# A nanobody against a Vibrionaceae excisionase

The target is an excisionase from Vibrionaceae, or possibly one domain of it; such proteins help remove integrated DNA from bacterial chromosomes. The site studied here was largely helical and rich in aromatic and aliphatic side chains, with loops at its edges.

Target sequence: MELLTLPANKWVGSNIVTATFGLTEEALNNYRQKVWQQGKHYLKIGTSGEASLRKAKIVYNIAEINTWIESYPQQ

Starting nanobody: QVQLVESGGGLVQPGGSLRLSCAASRSLSDFLAMGWYRQAPGKERESVASHFGNGNTNYADSVKGRFTISRDNAKNTVYLQMNSLKPEDTAVYYCTTLDKDTLKRSWGQGTQVTVSS

Backbone model:
Amino acid sequence: MELLTLPANKWVGSNIVTATFGLTEEALNNYRQKVWQQGKHYLKIGTSGEASLRKAKIVYNIAEINTWIESYPQQ
Amino acid sequence: QVQLVESGGGLVQPGGSLRLSCAASRSLSDFLAMGWYRQAPGKERESVASHFGNGNTNYADSVKGRFTISRDNAKNTVYLQMNSLKPEDTAVYYCTTLDKDTLKRSWGQGTQVTVSS
């Protein structure tokens, strides 16, 4: 049943988040800017040693995002 | 804005079944999450069942195996099938959605479910 269940503390790339929730990369950017907290819902990981990558890699905690959705305030 | 209209509540005996419906005024694909909360008198509103845009669902432990959330995208309608109802399921049940773009949560007016002999 839970073959694809992710561990609660795993950090995953944006492709997993978009597939899980049907979101675009732009939506994730908006959520990071507006409501998500670095260190809780996402992390920016520096890649200063990588010649082919110009931007920090961003990883996400799906369990914290699920908790956020369920507890998002009624406003 | 979205309008949510619940129906299907009522009085039922213990062990009975009800099916709640929630018709949304917009496509269900617009929502990050949709689901059902309930509130009994003097209690805090609590999540009952949630349906995420990718088909994943979550249920409160107290209703697992008895309640089933589903949806009909063509009718913009979310359902809650409630089986094996118990007196502790008595509450006002609210349909709710979370908009993908605005991140605003919307609520219906609620429908009363009463489980009593």
């Amino acid at each position: 049943m839970e073959l694809l269940t992710l561990p609660a503390n795993k950090w995953v790339g944006s492709n997993i988040v978009t597939a899980t929730f049907g979101l675009t990369e732009e939506a994730l950017n908006n959520y990071r800017q507006k409501v998500w907290q670095q260190g809780k819902h996402y992390l920016k990981i520096g890649t200063s040693g990588e010649a082919s990558l110009r931007k920090a890699k961003i990883v996400y905690n799906i369990a914290e995002i699920n908790t956020w959705i369920e507890s998002y305030p009624q406003q | 804005q979205v309008q949510l209209v619940e129906s299907g509540g009522g009085l039922v005996q213990p062990g009975g079944s009800l099916r709640l419906s929630c018709a949304a005024s917009r496509s269900l694909s617009d929502f990050l999450a949709m689901g059902w909360y309930r509130q009994a008198p003097g209690k805090e509103r609590e999540s009952v069942a949630s349906h995420f845009g990718n088909g994943n669902t979550n249920y409160a432990d107290s209703v697992k195996g008895r309640f089933t959330i589903s949806r009909d995208n063509a009718k913009n309608t979310v359902y809650l099938q409630m089986n094996s109802l118990k007196p502790e399921d008595t509450a006002v049940y609210y349909c709710t959605t979370l908009d993908k773009d605005t991140l605003k949560r919307s609520w219906g007016q609620g429908t009363q479910v009463t489980v009593s002999s």

Residues are numbered sequentially along each chain, without an antibody numbering scheme. The target's helices contributed T20, F21, Y31, V35, I62, N66 and W68 through S71, and its loops contributed G22, L23, Y72 and P73.

Every structure and effect described here is a model-based prediction, untested by experiment. Each variant was made from the running best, initially the starting nanobody, and compared with it.

## CDR3 and CDR1 at the aromatic surface

For K100→L in CDR3, the model expected binding to fall. The lysine had hydrogen-bonded to the backbone of target G22 and rested against target L23, while its own backbone bonded to target Y31. The variant could not be placed reliably, but leucine has no polar tip, so losing the bond to G22 is a plausible cause.

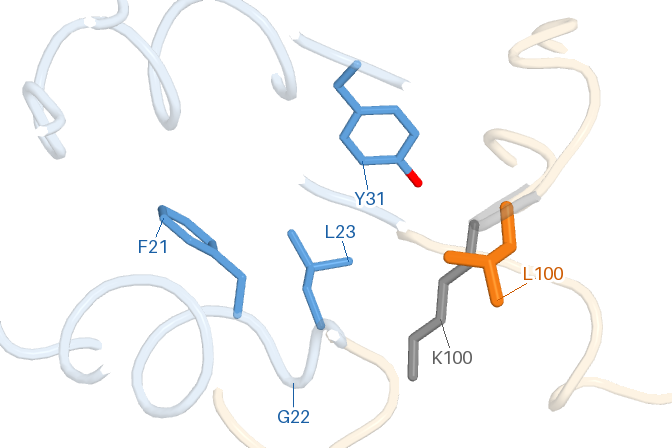
K100→L near target G22, L23 and Y31, with the old side chain gray, the new one orange and target residues blue. Each close-up shows one of several predicted models, with close polar atoms joined by dashes; the text counts only contacts that most of the models share.

With R105→N, also in CDR3, predicted affinity was neither gained nor lost. Arginine had bonded to the backbone of target I69, whereas the shorter asparagine only grazed target Y72, P73 and Q75. The binder shifted: its Y37 lost a bond to the backbone of target E70 and its L98 left target I69, but its N54 gained a bond to target N66, perhaps compensating.

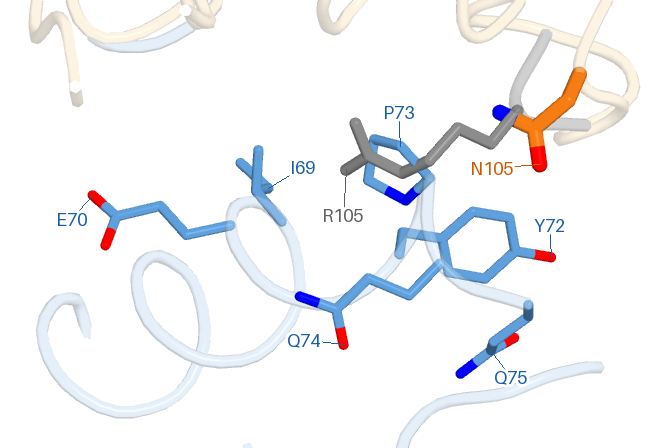
R105→N beside target I69, Y72, P73 and Q75.

With L32→F in CDR1, the binder was predicted to bind worse. Leucine had nestled among target F21, L23, W68 and I69. No dependable pose emerged for phenylalanine, which is also hydrophobic but may have been too large and rigid for that space.

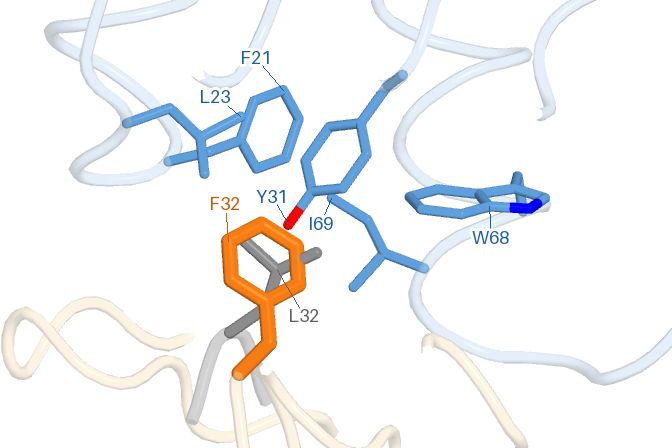
L32→F among target F21, L23, W68 and I69.

## The CDR2 edge

One would have expected the N54→H variant to bind about as tightly as the running best. Asparagine had lain against target T20 and bonded to its backbone. Histidine can also donate a hydrogen bond, though the modelled complex was too uncertain to show whether it did.

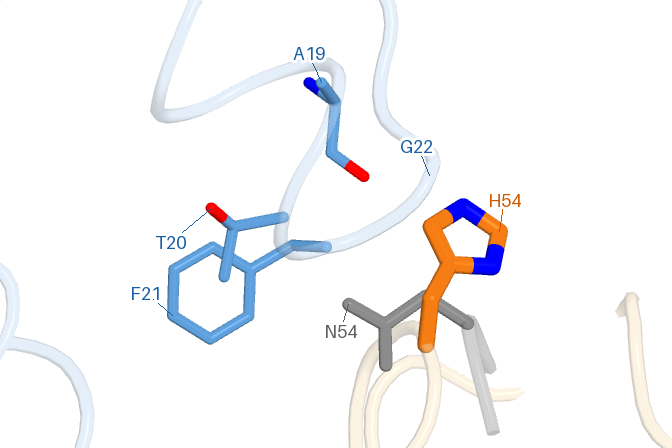
N54→H next to target T20 and F21.

The modelled complex bearing N56→L was likely no different in strength from that of the running best. This asparagine had only brushed target T20, so there was presumably little to lose. Leucine's placement remained unresolved.

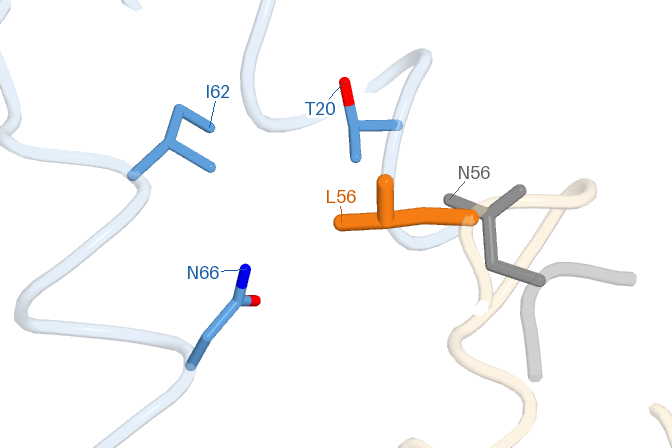
N56→L near target T20, I62 and N66.

## The surface around target I69 and Y72

For L98→G in CDR3, the model expected binding to drop. Leucine had covered target I69 and Y72. The variant had no trustworthy pose, but removing the side chain probably left a hydrophobic gap and may have loosened the loop.

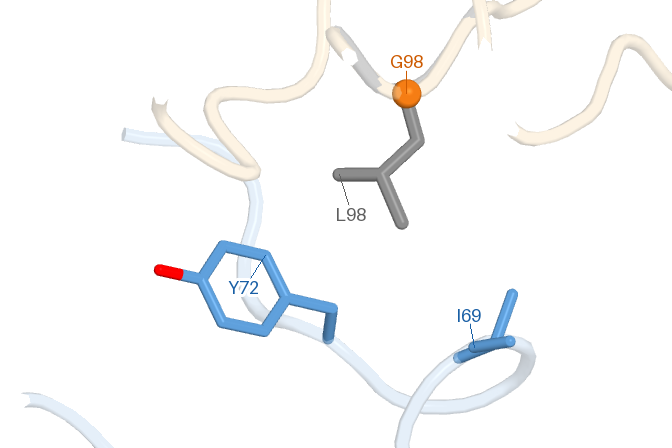
L98→G, laid onto the earlier design's pose, with target I69 and Y72.

As a result of R105→E, predicted affinity was lost, and the binder's position became uncertain. Glutamate cannot replace arginine's hydrogen bond to the backbone of target I69. Since neutral asparagine had been tolerated without that bond, the likelier problem was a negative charge near backbone carbonyls and target E70.

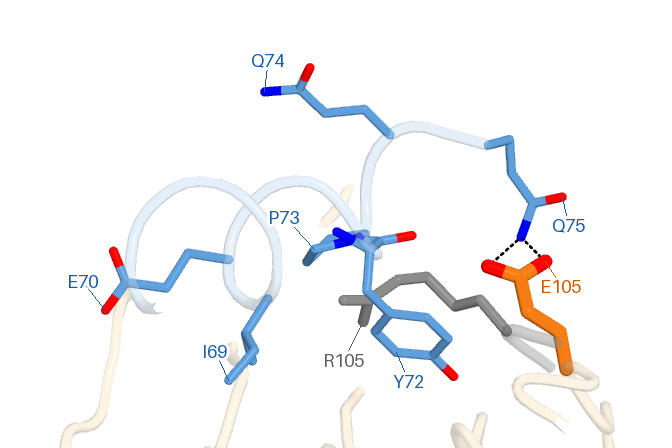
R105→E near target I69, E70 and Y72.

With S50→A + R105→P, the binder plausibly bound worse, according to the model. Alanine removed the CDR2 hydroxyl that had bonded to target E70, while proline removed the link to target I69 and constrained the backbone. With two mutations and no reliable pose, neither could be singled out.

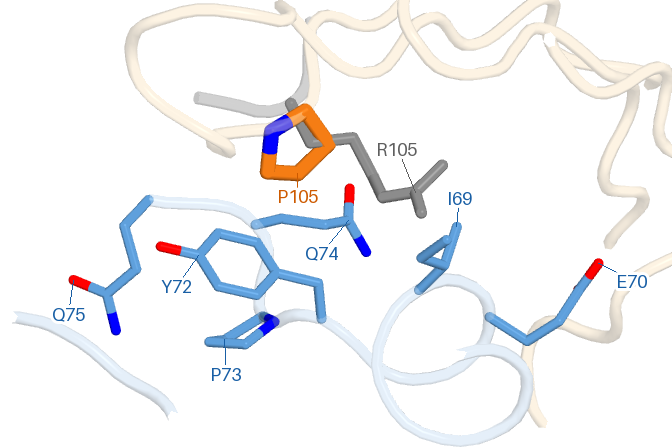
R105→P, laid onto the earlier design's pose, with target I69, E70 and Y72.

The K100→Y + R105→F variant was expected to bind more weakly than the running best. Two flexible, positively charged side chains, which had bonded to the backbone at target G22 and I69, became bulky rings. No clear pose resulted, and although the outcome resembled that of leucine at position 100, either mutation could have been responsible.

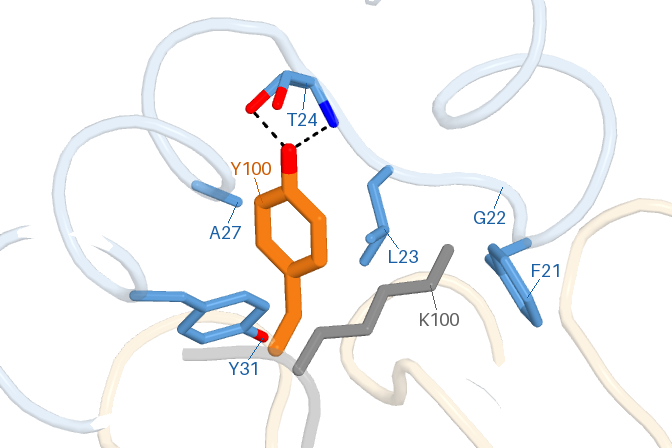
K100→Y near target G22, L23 and Y31.

The complex bearing L103→Y in CDR3 was predicted to be looser. Leucine had fitted among target Y31, V35, W68 and Y72, with its backbone bonded to Y72. Tyrosine could not be positioned with confidence; its longer, hydroxyl-tipped ring may have crowded this already aromatic pocket.

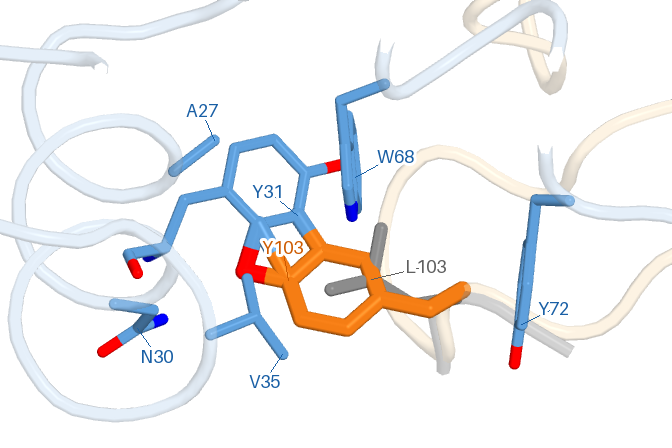
L103→Y among target Y31, V35, W68 and Y72.

For F52→D in CDR2, the model expected binding to decline. Phenylalanine had lain on target I69. The new arrangement was uncertain, but aspartate would offer little hydrophobic surface and bring a negative charge close to target E70.

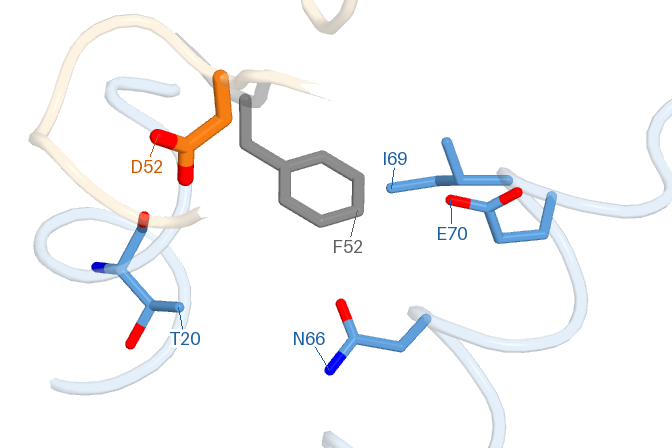
F52→D, laid onto the earlier design's pose, near target N66, I69 and E70.

Through L32→V + L98→G, computed affinity was lost. Both leucines had touched target I69, within a patch running from target F21 to Y72, and the smaller residues gave no settled pose. Glycine at 98 had been unfavorable alone, so valine's own effect remained unknown.

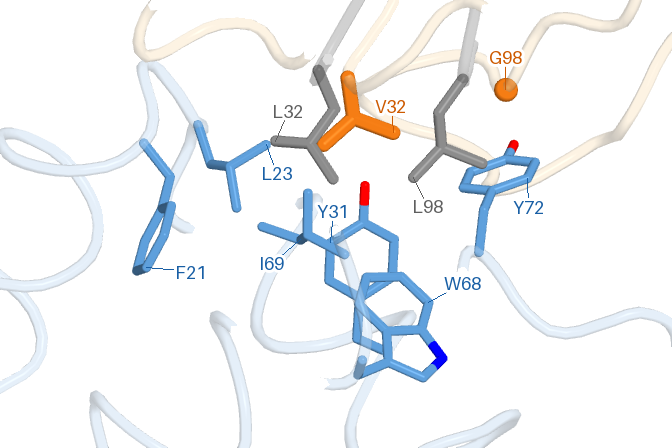
L32→V + L98→G near target F21, W68, I69 and Y72.

## CDR2, CDR1 and their surroundings

With G53→S in CDR2, the binder was predicted to bind better, and this variant became the running best. Glycine had made no steady contact, and serine only grazed target F21 and I69, but the binder shifted. Its N54 gained hydrogen bonds to target N66 and E70, and its N56 gained one to E70.

In exchange, binder L32 left target L23, binder L98 left target I69, and binder Y37 lost its bond to the backbone of target E70. Serine is less flexible than glycine, so the benefit may have come from settling CDR2 against the helix.

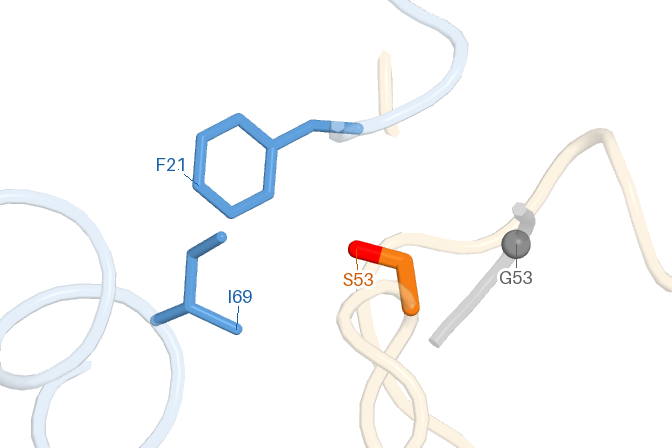
G53→S beside target F21 and I69.

The L28→F variant, altered in CDR1, was expected to bind far more weakly than the running best. Leucine had made no steady target contact and the variant had no reliable pose, so contacts did not explain the result. The larger ring might have distorted the loop carrying binder L32.

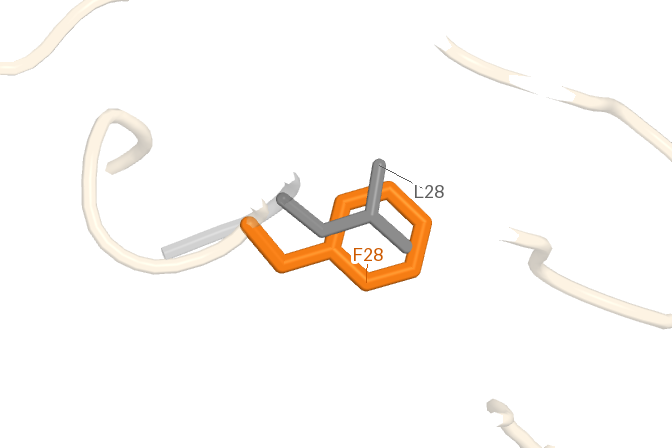
L28→F, with no target residue close enough to be drawn.

The modelled complex bearing N56→K was likely tighter, and the mutation was carried forward alongside S53. Asparagine's hydrogen bond to target E70 gave way to lysine lying against that residue, while binder K100 lost a bond to the backbone of target F21. Opposite charges may have helped, but no salt bridge was seen, and the contacts left the gain largely unexplained.

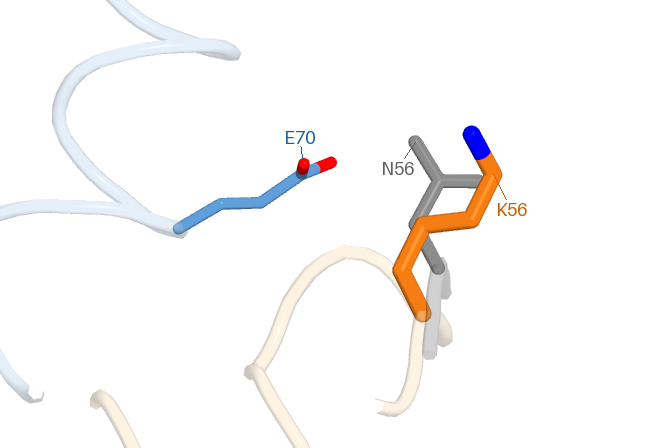
N56→K beside target E70.

For A33→G + N58→R, the model expected binding to fall sharply. In CDR1, glycine gave up alanine's contact with target P73. In CDR2, arginine traded asparagine's hydrogen bond to target Q74 for a salt bridge with target E70. Binder N54 stopped resting on E70, and binder K100 regained its bond to target F21. An attractive new contact thus came with a much poorer overall prediction.

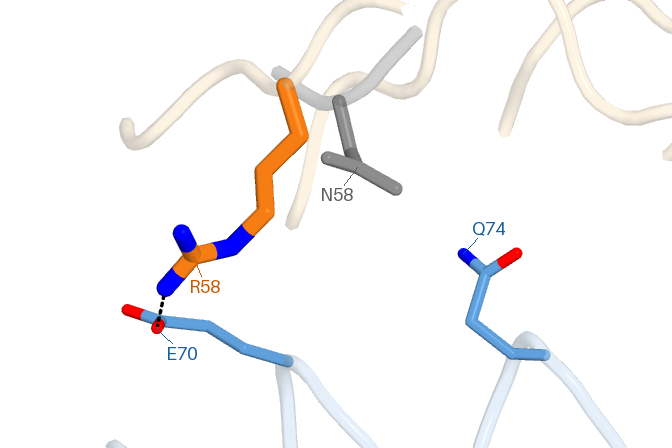
N58→R, from the double variant, near target E70 and Q74.

With N58→R alone, predicted affinity was also lost, though less severely. Arginine gave up the bond to target Q74 and merely skimmed E70 and Q74, while binder F52 lost contact with Q74 and binder N54 with E70. In both variants, the long side chain may have unsettled its CDR2 neighbors. The comparison suggested that A33→G had added to the double variant's loss.

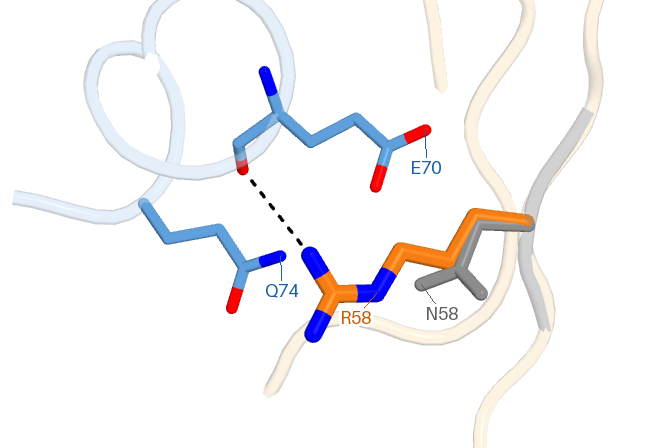
N58→R near target E70 and Q74, with the old binder laid onto the new pose.

With K56→E + K104→E, the binder was predicted to bind better, and both mutations were kept. Position 56 moved from lying against target E70 to hydrogen-bonding with target N66; position 104, in CDR3, had no steady contact before or after. The pose shifted so that binder L32 gained packing against target L23, Y31 and I69, while binder A33 left target P73 and binder F52 left P73 and Q74.

Neither mutation was tried alone, so the credit could not be divided. Since both lysine and glutamate at 56 appeared in improved variants, a simple charge preference there seemed unlikely.

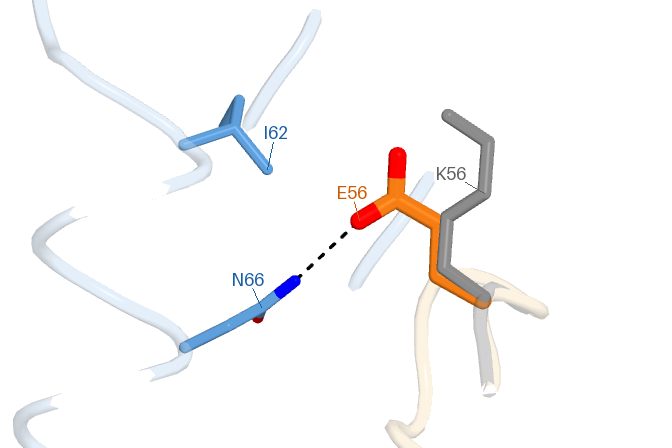
K56→E near target I62 and N66, with the old binder laid onto the new pose.

## The interface as a whole

The best design carried G53→S + N56→E + K104→E relative to the start. Its predicted binding was far better, and its interface was modelled with confidence.

Final nanobody: QVQLVESGGGLVQPGGSLRLSCAASRSLSDFLAMGWYRQAPGKERESVASHFSNGETNYADSVKGRFTISRDNAKNTVYLQMNSLKPEDTAVYYCTTLDKDTLERSWGQGTQVTVSS

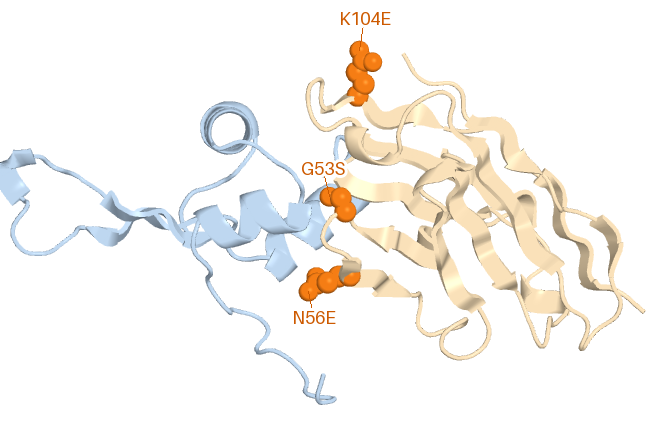
The whole final complex, with the target pale blue, the binder pale orange and side chains that differ from the start as orange spheres.

The predictions favored a hydrophobic center, with binder L32, L98 and L103 covering target L23, Y31, V35, W68, I69 and Y72, and binder F52 lying across target N66, I69 and E70. Leucine appeared well sized at all three of its positions.

Around that center, they favored long hydrogen-bond donors reaching the target's backbone: binder K100 to F21 and G22, and binder R105 to I69 and Y72, although asparagine was tolerated at 105. Target E70 was served by the polar binder residues Y37, S50 and N58. In CDR2, a small serine at 53 ultimately bonded to the backbone of target F21, beside N54 resting on target T20 and F21. Position 56 was permissive, with glutamate reaching target N66 in the best design.

The predictions disfavored aromatic replacements for the binder's leucines at 28, 32 and 103, glycine at 98, and hydrophobic replacement of K100. They also weighed against acidic residues at 52 or 105, arginine at 58, and probably glycine at 33. Overall, they favored keeping the hydrophobic center intact while adjusting the polar residues around it.